# Mutating a minibinder against bacterial dihydrofolate reductase

Target, bacterial dihydrofolate reductase: MDKLTISIIAAIGSNRELGKDNKLLWHIPEDLKRFKELTLNHPVIMGRKTFESIGHVLHGRTNIVVTRDKNYQMEGCLVAHSLEDAIKLAKGMPAGAESGSAIVGKEIFIIGGGQIYQQAINIADKLYLTVVKGKYEADTFFPDYSRFKTIISQKTYEDNRYDCTFLELKV

Starting minibinder: MNPYDAFPIDKHALIQGTYRVSKKARDREEFVELLFAWLRAKLKEDGIPASDEAILENAKQIGELHFLQ

Predicted structure:
């Protein structure tokens, strides 16, 4: 069965903190490695502010940027004007016929920001979370994710600055 | 802080410049070299003062993120 999986990936604080002043709260190389390993060779969907915060086109992934600005264009990206349209773009990608890559929309990743997560939380099939222990000053928060009741995977990580739990959850 | 915010370059232009450098570069070392040249030229064009040392450091930081993510 070739079911498309809609996945959310996010890093959050203990109280679902996401960001402050349109910036990410953490720089954790191990989390960035995990992010890349999970998303590589899959479509990634993000809001324009998240894209600009990342600062570059993510290599090896179809980048889909969601914005209301009808004139927005960015070489290396697809542009959509709603989350629904971005998901349609991701599903409509050829199965790698032209490039030989497996671009079949087996799994697509919604990578933020807060408004996109809010829209996606009730339609996503899986949730990949990095929970960074602690309380952080934030003006943007990840939505309630209590509907994701099944833990597929849980792994702790600690370095000199951060204590994290990597979670894979499903409905 | 975020290395893409190190200089007051238009964010859209910086992302485009970095993308085009990434298509040309064959490895991280060449990416940093080409990005340094691009940043240096862009900062001069925009009238933004910066030392070659600061520009090179920024190119290295961007390269680290670019290849890590």
């Amino acid at each position: 069965m070739d079911k498309l999986t809609i996945s959310i990936i996010a890093a959050i604080g203990s109280n679902r903190e996401l960001g402050k002043d349109n910036k990410l709260l953490w720089h954790i190389p191990e989390d960035l490695k995990r992010f890349k390993e999970l998303t590589l060779n899959h479509p990634v969907i993000m809001g324009r502010k998240t894209f600009e915060s990342i600062g570059h086109v993510l290599h090896g992934r179809t980048n889909i940027v969601v914005t209301r600005d009808k004139n927005y264009q960015m070489e290396g990206c697809l542009v959509a004007h709603s989350l629904e349209d971005a998901i349609k773009l991701a599903k409509g990608m050829p199965a790698g016929a032209e490039s030989g890559s497996a671009i079949v929309g087996k799994e697509i990743f919604i990578i933020g920001g807060g408004q996109i997560y809010q829209q996606a939380i009730n339609i996503a099939d899986k949730l990949y979370l990095t929970v960074v222990k602690g309380k952080y000053e934030a003006d943007t928060f990840f939505p309630d994710y209590s509907r994701f009741k099944t833990i597929i995977s849980q792994k702790t990580y600690e370095d000199n600055r951060y204590d994290c739990t990597f979670l894979e959850l499903k409905v | 802080m975020n290395p893409y915010d190190a200089f007051p370059i238009d964010k859209h232009a910086l992302i485009q410049g970095t993308y085009r450098v990434s298509k040309k570069a064959r490895d991280r070392e060449e990416f940093v070299e080409l990005l340094f040249a691009w940043l240096r030229a862009k900062l001069k064009e925009d009238g933004i003062p910066a030392s070659d040392e600061a520009i090179l450091e920024n190119a290295k930081q961007i390269g680290e993120l670019h290849f890590l993510q």

All structures and binding outcomes here are a computer model's predictions, not measurements.

## Y19D

Q: What happens when aspartate replaces Y19 in the binder's second helix?

A: Predicted binding is greatly reduced, and the starting design stays. The tyrosine rests against target V57, E75 and G76, whereas aspartate only grazes V57 and E75. Losing the broad ring probably hurts, as may placing a negative charge near E75.

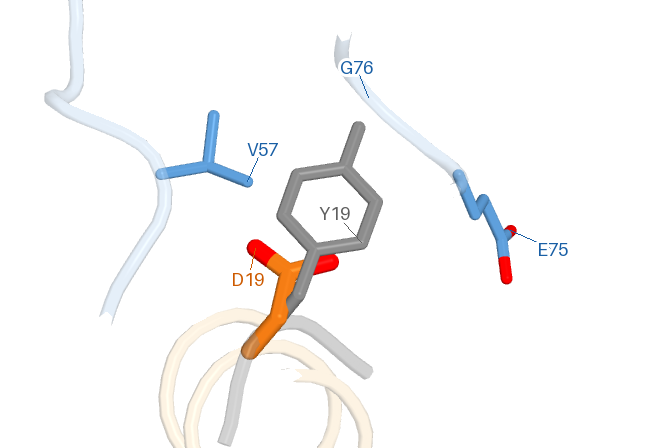
Y19D beside target V57, E75 and G76, with the old side chain gray, the new one orange and target residues blue. Dashes in these pictures mark polar contacts in a single prediction; the discussion ignores those that don't recur across predictions.

## H12V/I15R

Q: How does a candidate fare with H12V/I15R, both in the second helix?

A: Predicted binding falls sharply, and neither mutation is kept. Binder H12 hydrogen-bonds to the backbone of target Q73 and leans on M74; valine loses the bond and hardly reaches M74. R15 still meets target F51, E52, G55 and M74, but brings a charge to a partly oily patch. This candidate alone cannot separate the two effects.

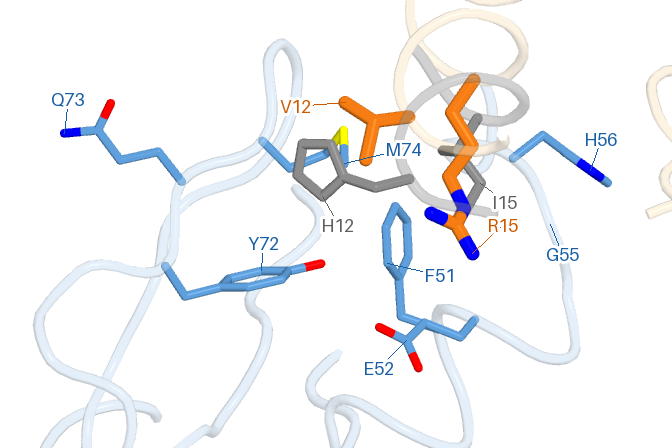
H12V/I15R among target F51, E52, G55, Q73 and M74.

## I15R

Q: What does I15R do by itself?

A: It greatly reduces predicted binding and is dropped. Arginine keeps the isoleucine's neighbors and even adds a hydrogen bond to the backbone of target E52, while binder K11 loses its close fit against that residue. The likely problem is the cost of burying a charge beside target F51 and M74, which an extra hydrogen bond need not repay.

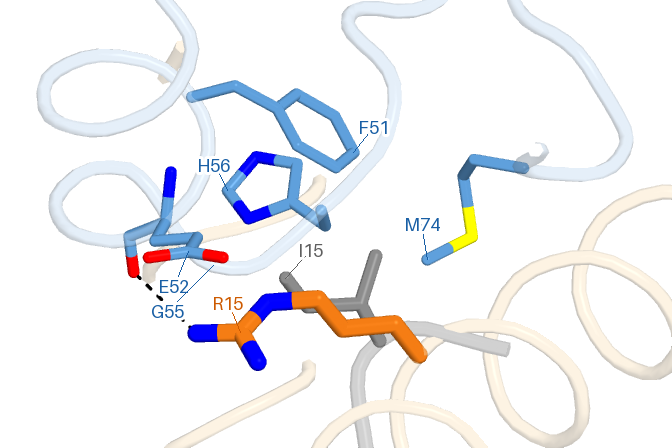
I15R with target F51, E52, G55, H56 and M74.

## R20N/L65S

Q: What follows from pairing R20N in the second helix with L65S in the fourth?

A: Predicted binding is much reduced, so the pair is discarded. Asparagine cannot maintain the salt bridge from binder R20 to target E75. Binder L65 brushes target H27, L32 and H56, and serine retains only a faint contact with H56. Serine also favors helices less than leucine does, so the cause could lie in the fold as well as the interface.

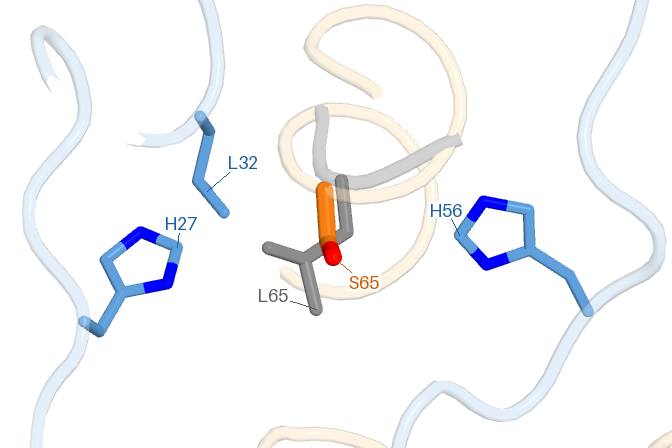
L65S near target H27, L32 and H56.

## F67W/L68W

Q: What is the effect of two tryptophans, F67W/L68W, at the end of the fourth helix?

A: The result is a large reduction in predicted binding, and both are rejected. Binder L68 nestles against target P29, L32 and K33, but W68 leaves that surface and merely skims K36. The hydrogen bond from the backbone of binder F67 to target K36 disappears too. The bulky rings may push this end of the binder out of place.

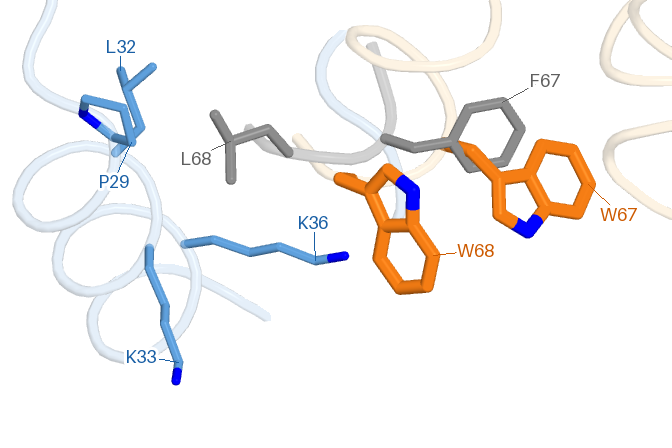
F67W/L68W alongside target P29, L32, K33 and K36.

## D5R/Q69N

Q: How does the binder respond to D5R in its first helix and Q69N at its tail?

A: Predicted binding is reduced, leaving the start as the best design so far. R5 gives up the aspartate's slight contact with target K23, which may repel it. N69 still meets target L32 and R61, but hydrogen-bonds to H56 instead of lying against it. Binder N2 also loses its hydrogen bond to target S53. Either mutation could be responsible.

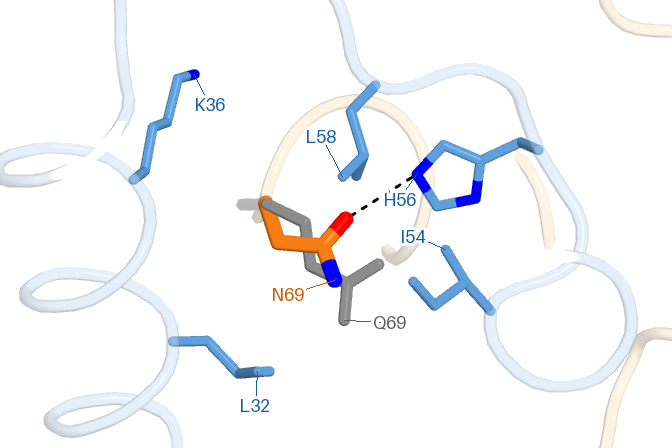
Q69N with target L32, K36, I54, H56 and L58.

## H66Y

Q: What comes of exchanging one ring for another with H66Y in the fourth helix?

A: Predicted binding is improved, and this candidate becomes the best design so far. Histidine lies against target H56, while tyrosine spans both H56 and H59. The longer aromatic side chain appears to cover more of this target loop, outweighing a looser fit between binder Q69 and target H56.

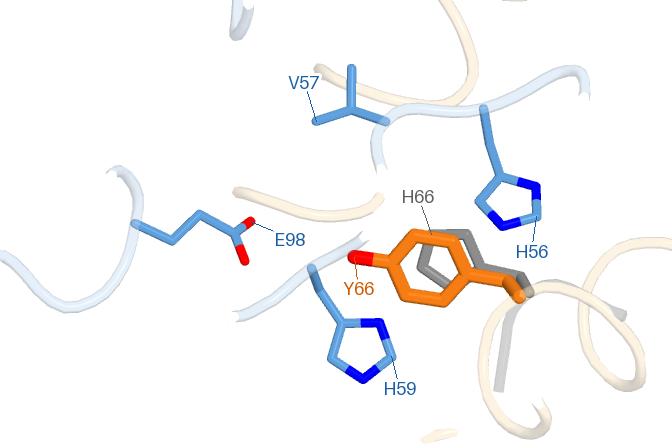
H66Y beside target H56, V57, H59 and E98.

## A41R

Q: With H66Y in place, what does A41R in the third helix do?

A: Predicted binding is essentially unchanged, and the mutation is not kept. Neither alanine nor arginine makes lasting contact with the target, so the added charge apparently has no partner there.

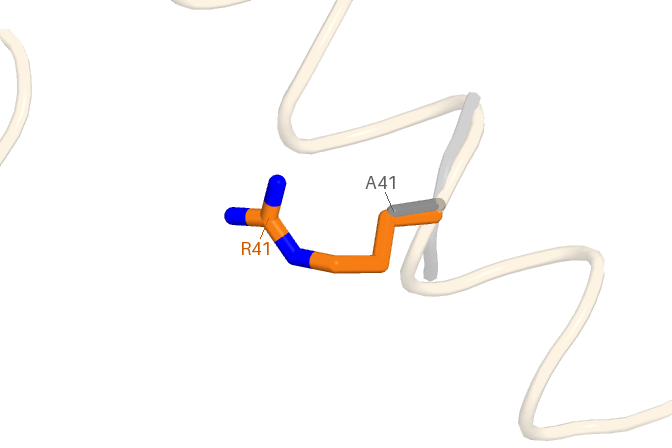
A41R, with no target residue near enough to show.

## Y19Q

Q: How does glutamine serve in place of binder Y19?

A: Predicted binding drops steeply, and tyrosine stays. Glutamine holds on to target V57 but no longer fits against E75 and G76. A salt bridge between binder K23 and target E75 does not compensate. Since neutral glutamine and charged aspartate both do badly, the missing aromatic ring is the likelier shared cause.

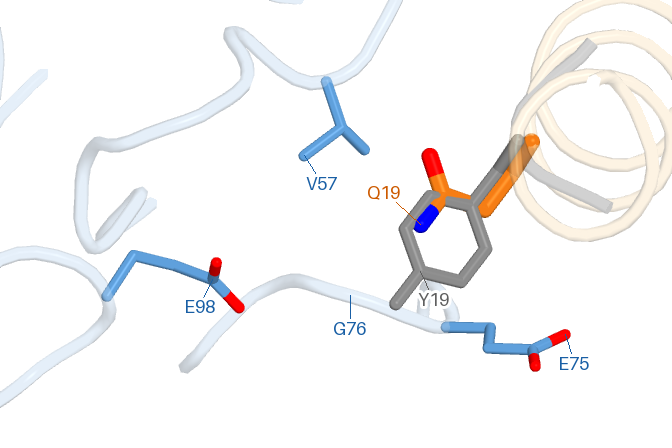
Y19Q near target V57, E75, G76 and E98.

## Y4D/I15A

Q: What happens when Y4D/I15A shortens side chains in the first and second helices?

A: This candidate has reduced predicted binding and is set aside. Binder Y4 lies along target I54, G55 and H56 and hydrogen-bonds to H56; aspartate just grazes I54 and G55. A15 still reaches target F51 and M74, but not E52 or G55. Both mutations shrink the contact surface, which plausibly explains the loss, though their shares are unknown.

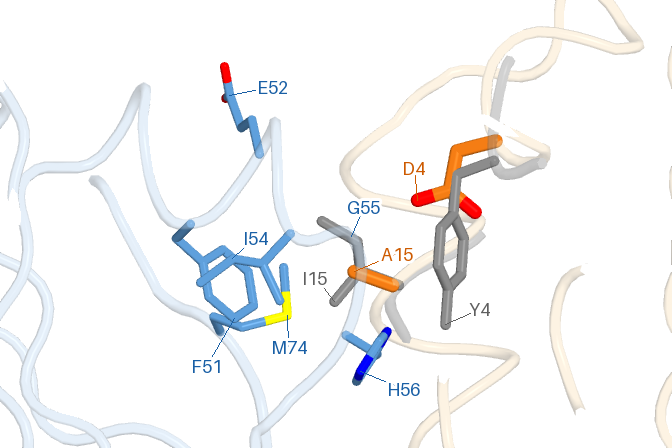
Y4D/I15A with target F51, E52, I54, G55, H56 and M74.

## N2D/Y19Q

Q: What if Y19Q comes together with N2D in the first helix?

A: Predicted binding is greatly reduced, and neither is carried forward. D2 loses the asparagine's hydrogen bond to the backbone of target S53, although binder D5 gains a salt bridge to target K23. Q19 now meets target V57 and E75 but still misses G76. Y19Q alone causes a large loss, so it probably accounts for much of this one.

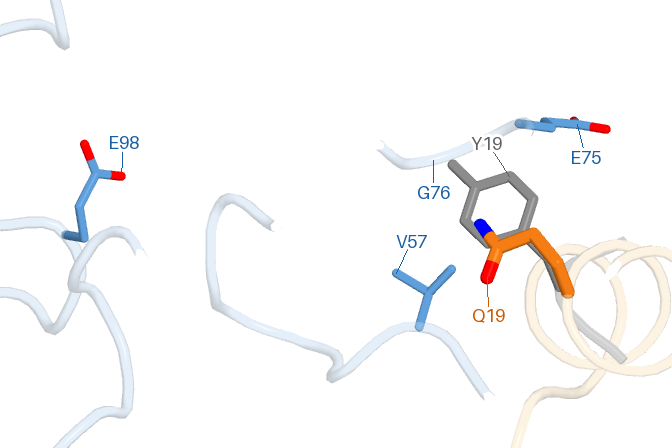
Y19Q with target V57, E75, G76 and E98.

## K11R

Q: What does K11R, a swap of positive side chains in the second helix, bring?

A: It improves predicted binding and joins H66Y in the best design so far. Lysine sits against target E52, and arginine keeps that contact while hydrogen-bonding to the E52 backbone. Its longer reach and additional hydrogen-bond donors may make that backbone easier to engage.

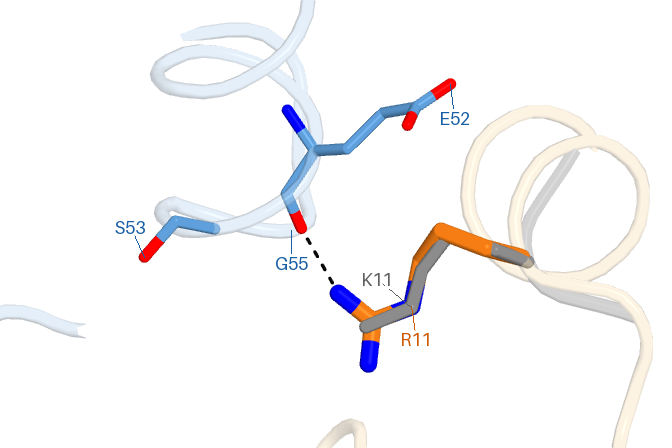
K11R next to target E52, S53 and G55.

## L68F

Q: How does the fourth helix take to L68F?

A: Predicted binding is reduced, so leucine remains. Phenylalanine touches target P29 and L32 but lets go of K33, and binder Q69 slips away from target L32. Together with the tryptophan pair, this suggests that the target helix suits a branched aliphatic side chain better than a rigid ring.

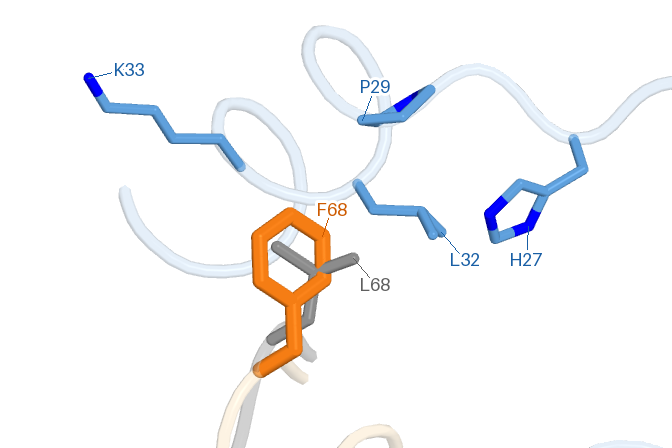
L68F beside target H27, P29, L32 and K33.

## F67Y

Q: What results from adding a hydroxyl next door, with F67Y?

A: Predicted binding stays about the same, and phenylalanine is retained. Both residues hydrogen-bond to target K36 through their backbone. That bond does not involve the ring, which probably explains why the hydroxyl matters little.

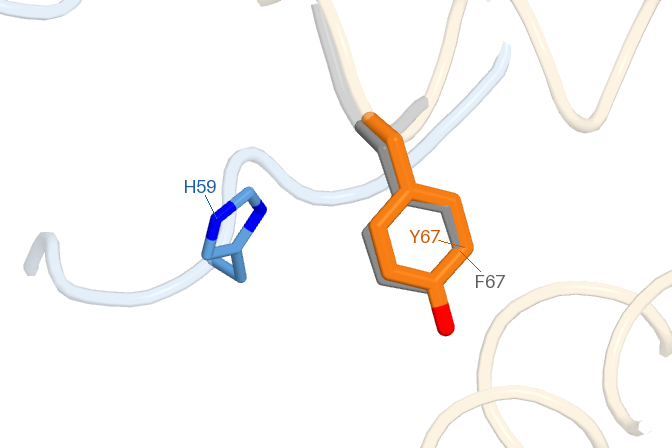
F67Y near target H59.

## A6R

Q: How does a candidate with A6R in the first helix compare?

A: There is no appreciable change in predicted binding, and alanine stays. Although position 6 is close in sequence to binder Y4, neither side chain engages the target consistently. As at position 41, a charge without a partner seems to add nothing.

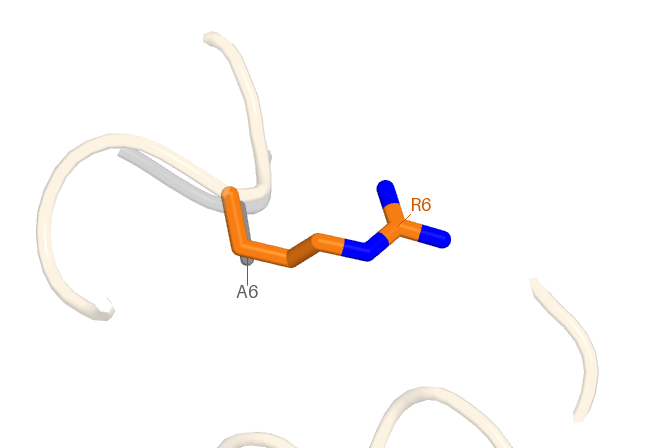
A6R, with no target residue within drawing range.

## N2K/Q69M

Q: What happens when N2K/Q69M alters both ends of the binder?

A: Predicted binding is improved, and both mutations enter the best design so far. Methionine gives up the glutamine's hydrogen bond to target H56 but settles among L32, F35, I54, H56 and L58, while its backbone still bonds to R61. A flexible, nonpolar side chain seems well suited to this mostly hydrophobic patch.

At the other end, K2 loses the asparagine's bond to target S53. Binder M1 instead forms a backbone-to-backbone hydrogen bond with S53 and rests on target L24 and I54. Both ends gain contacts, so neither mutation can take sole credit.

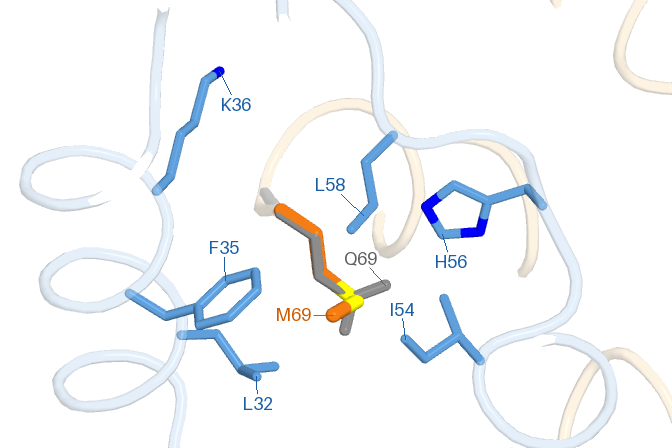
Q69M among target L32, F35, K36, I54, H56 and L58.

## R20A

Q: What is the effect of trimming a second-helix arginine with R20A?

A: Predicted binding is effectively unchanged, and the mutation is not adopted. Alanine loses the salt bridge to target E75, but binder K23 forms one and may stand in for it. This hints that the earlier R20N/L65S loss involves more than the missing bridge, perhaps L65S or asparagine itself, although the surrounding designs differ.

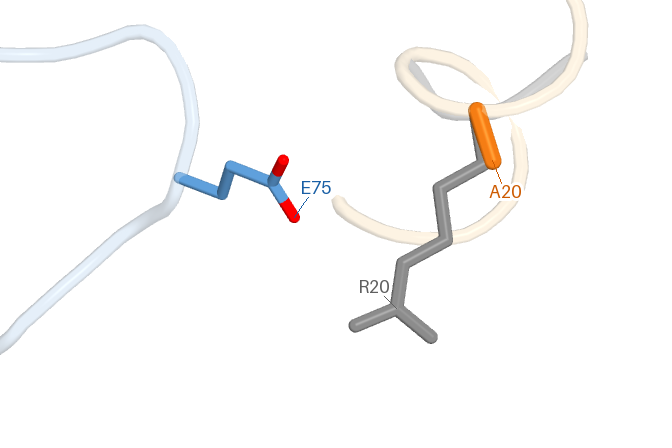
R20A with target E75.

## The resulting design: N2K/K11R/H66Y/Q69M

The best design overall is: MKPYDAFPIDRHALIQGTYRVSKKARDREEFVELLFAWLRAKLKEDGIPASDEAILENAKQIGELYFLM

Its predicted binding is greatly improved over the start, and its interface is modelled with confidence.

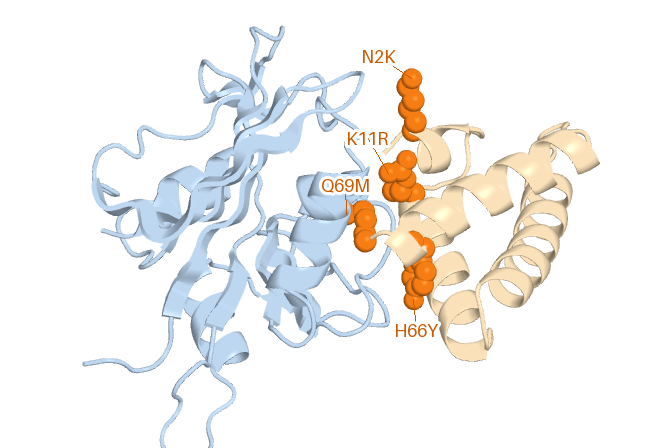
The final complex, with the target pale blue, the binder pale orange and the N2K/K11R/H66Y/Q69M side chains as orange spheres.

## What this target wants from a binder

Along the binder's second helix, the predictions favor a branched hydrophobic residue at 15, facing target F51 and M74, and tyrosine at 19, covering target V57, E75 and G76. Polar contacts surround them: arginine at 11 and histidine at 12 bond to the backbones of target E52 and Q73. The salt bridge from binder R20 appears dispensable when binder K23 can supply one.

Target H56 and its neighbors are met by tyrosines at binder positions 4 and 66. At the tail, the predictions favor leucine at 68 against target P29 and L32, with the backbone at 67 and 69 placed to bond to target K36 and R61. Methionine at 69, tested only alongside N2K, fills the patch around target F35 and L58.

They disfavor arginine at binder position 15, aspartate or glutamine at 19 and a bulky ring at 68, along with the pairs Y4D/I15A, R20N/L65S and D5R/Q69N. Arginines that do not reach the target, at 6 or 41, bring no predicted gain.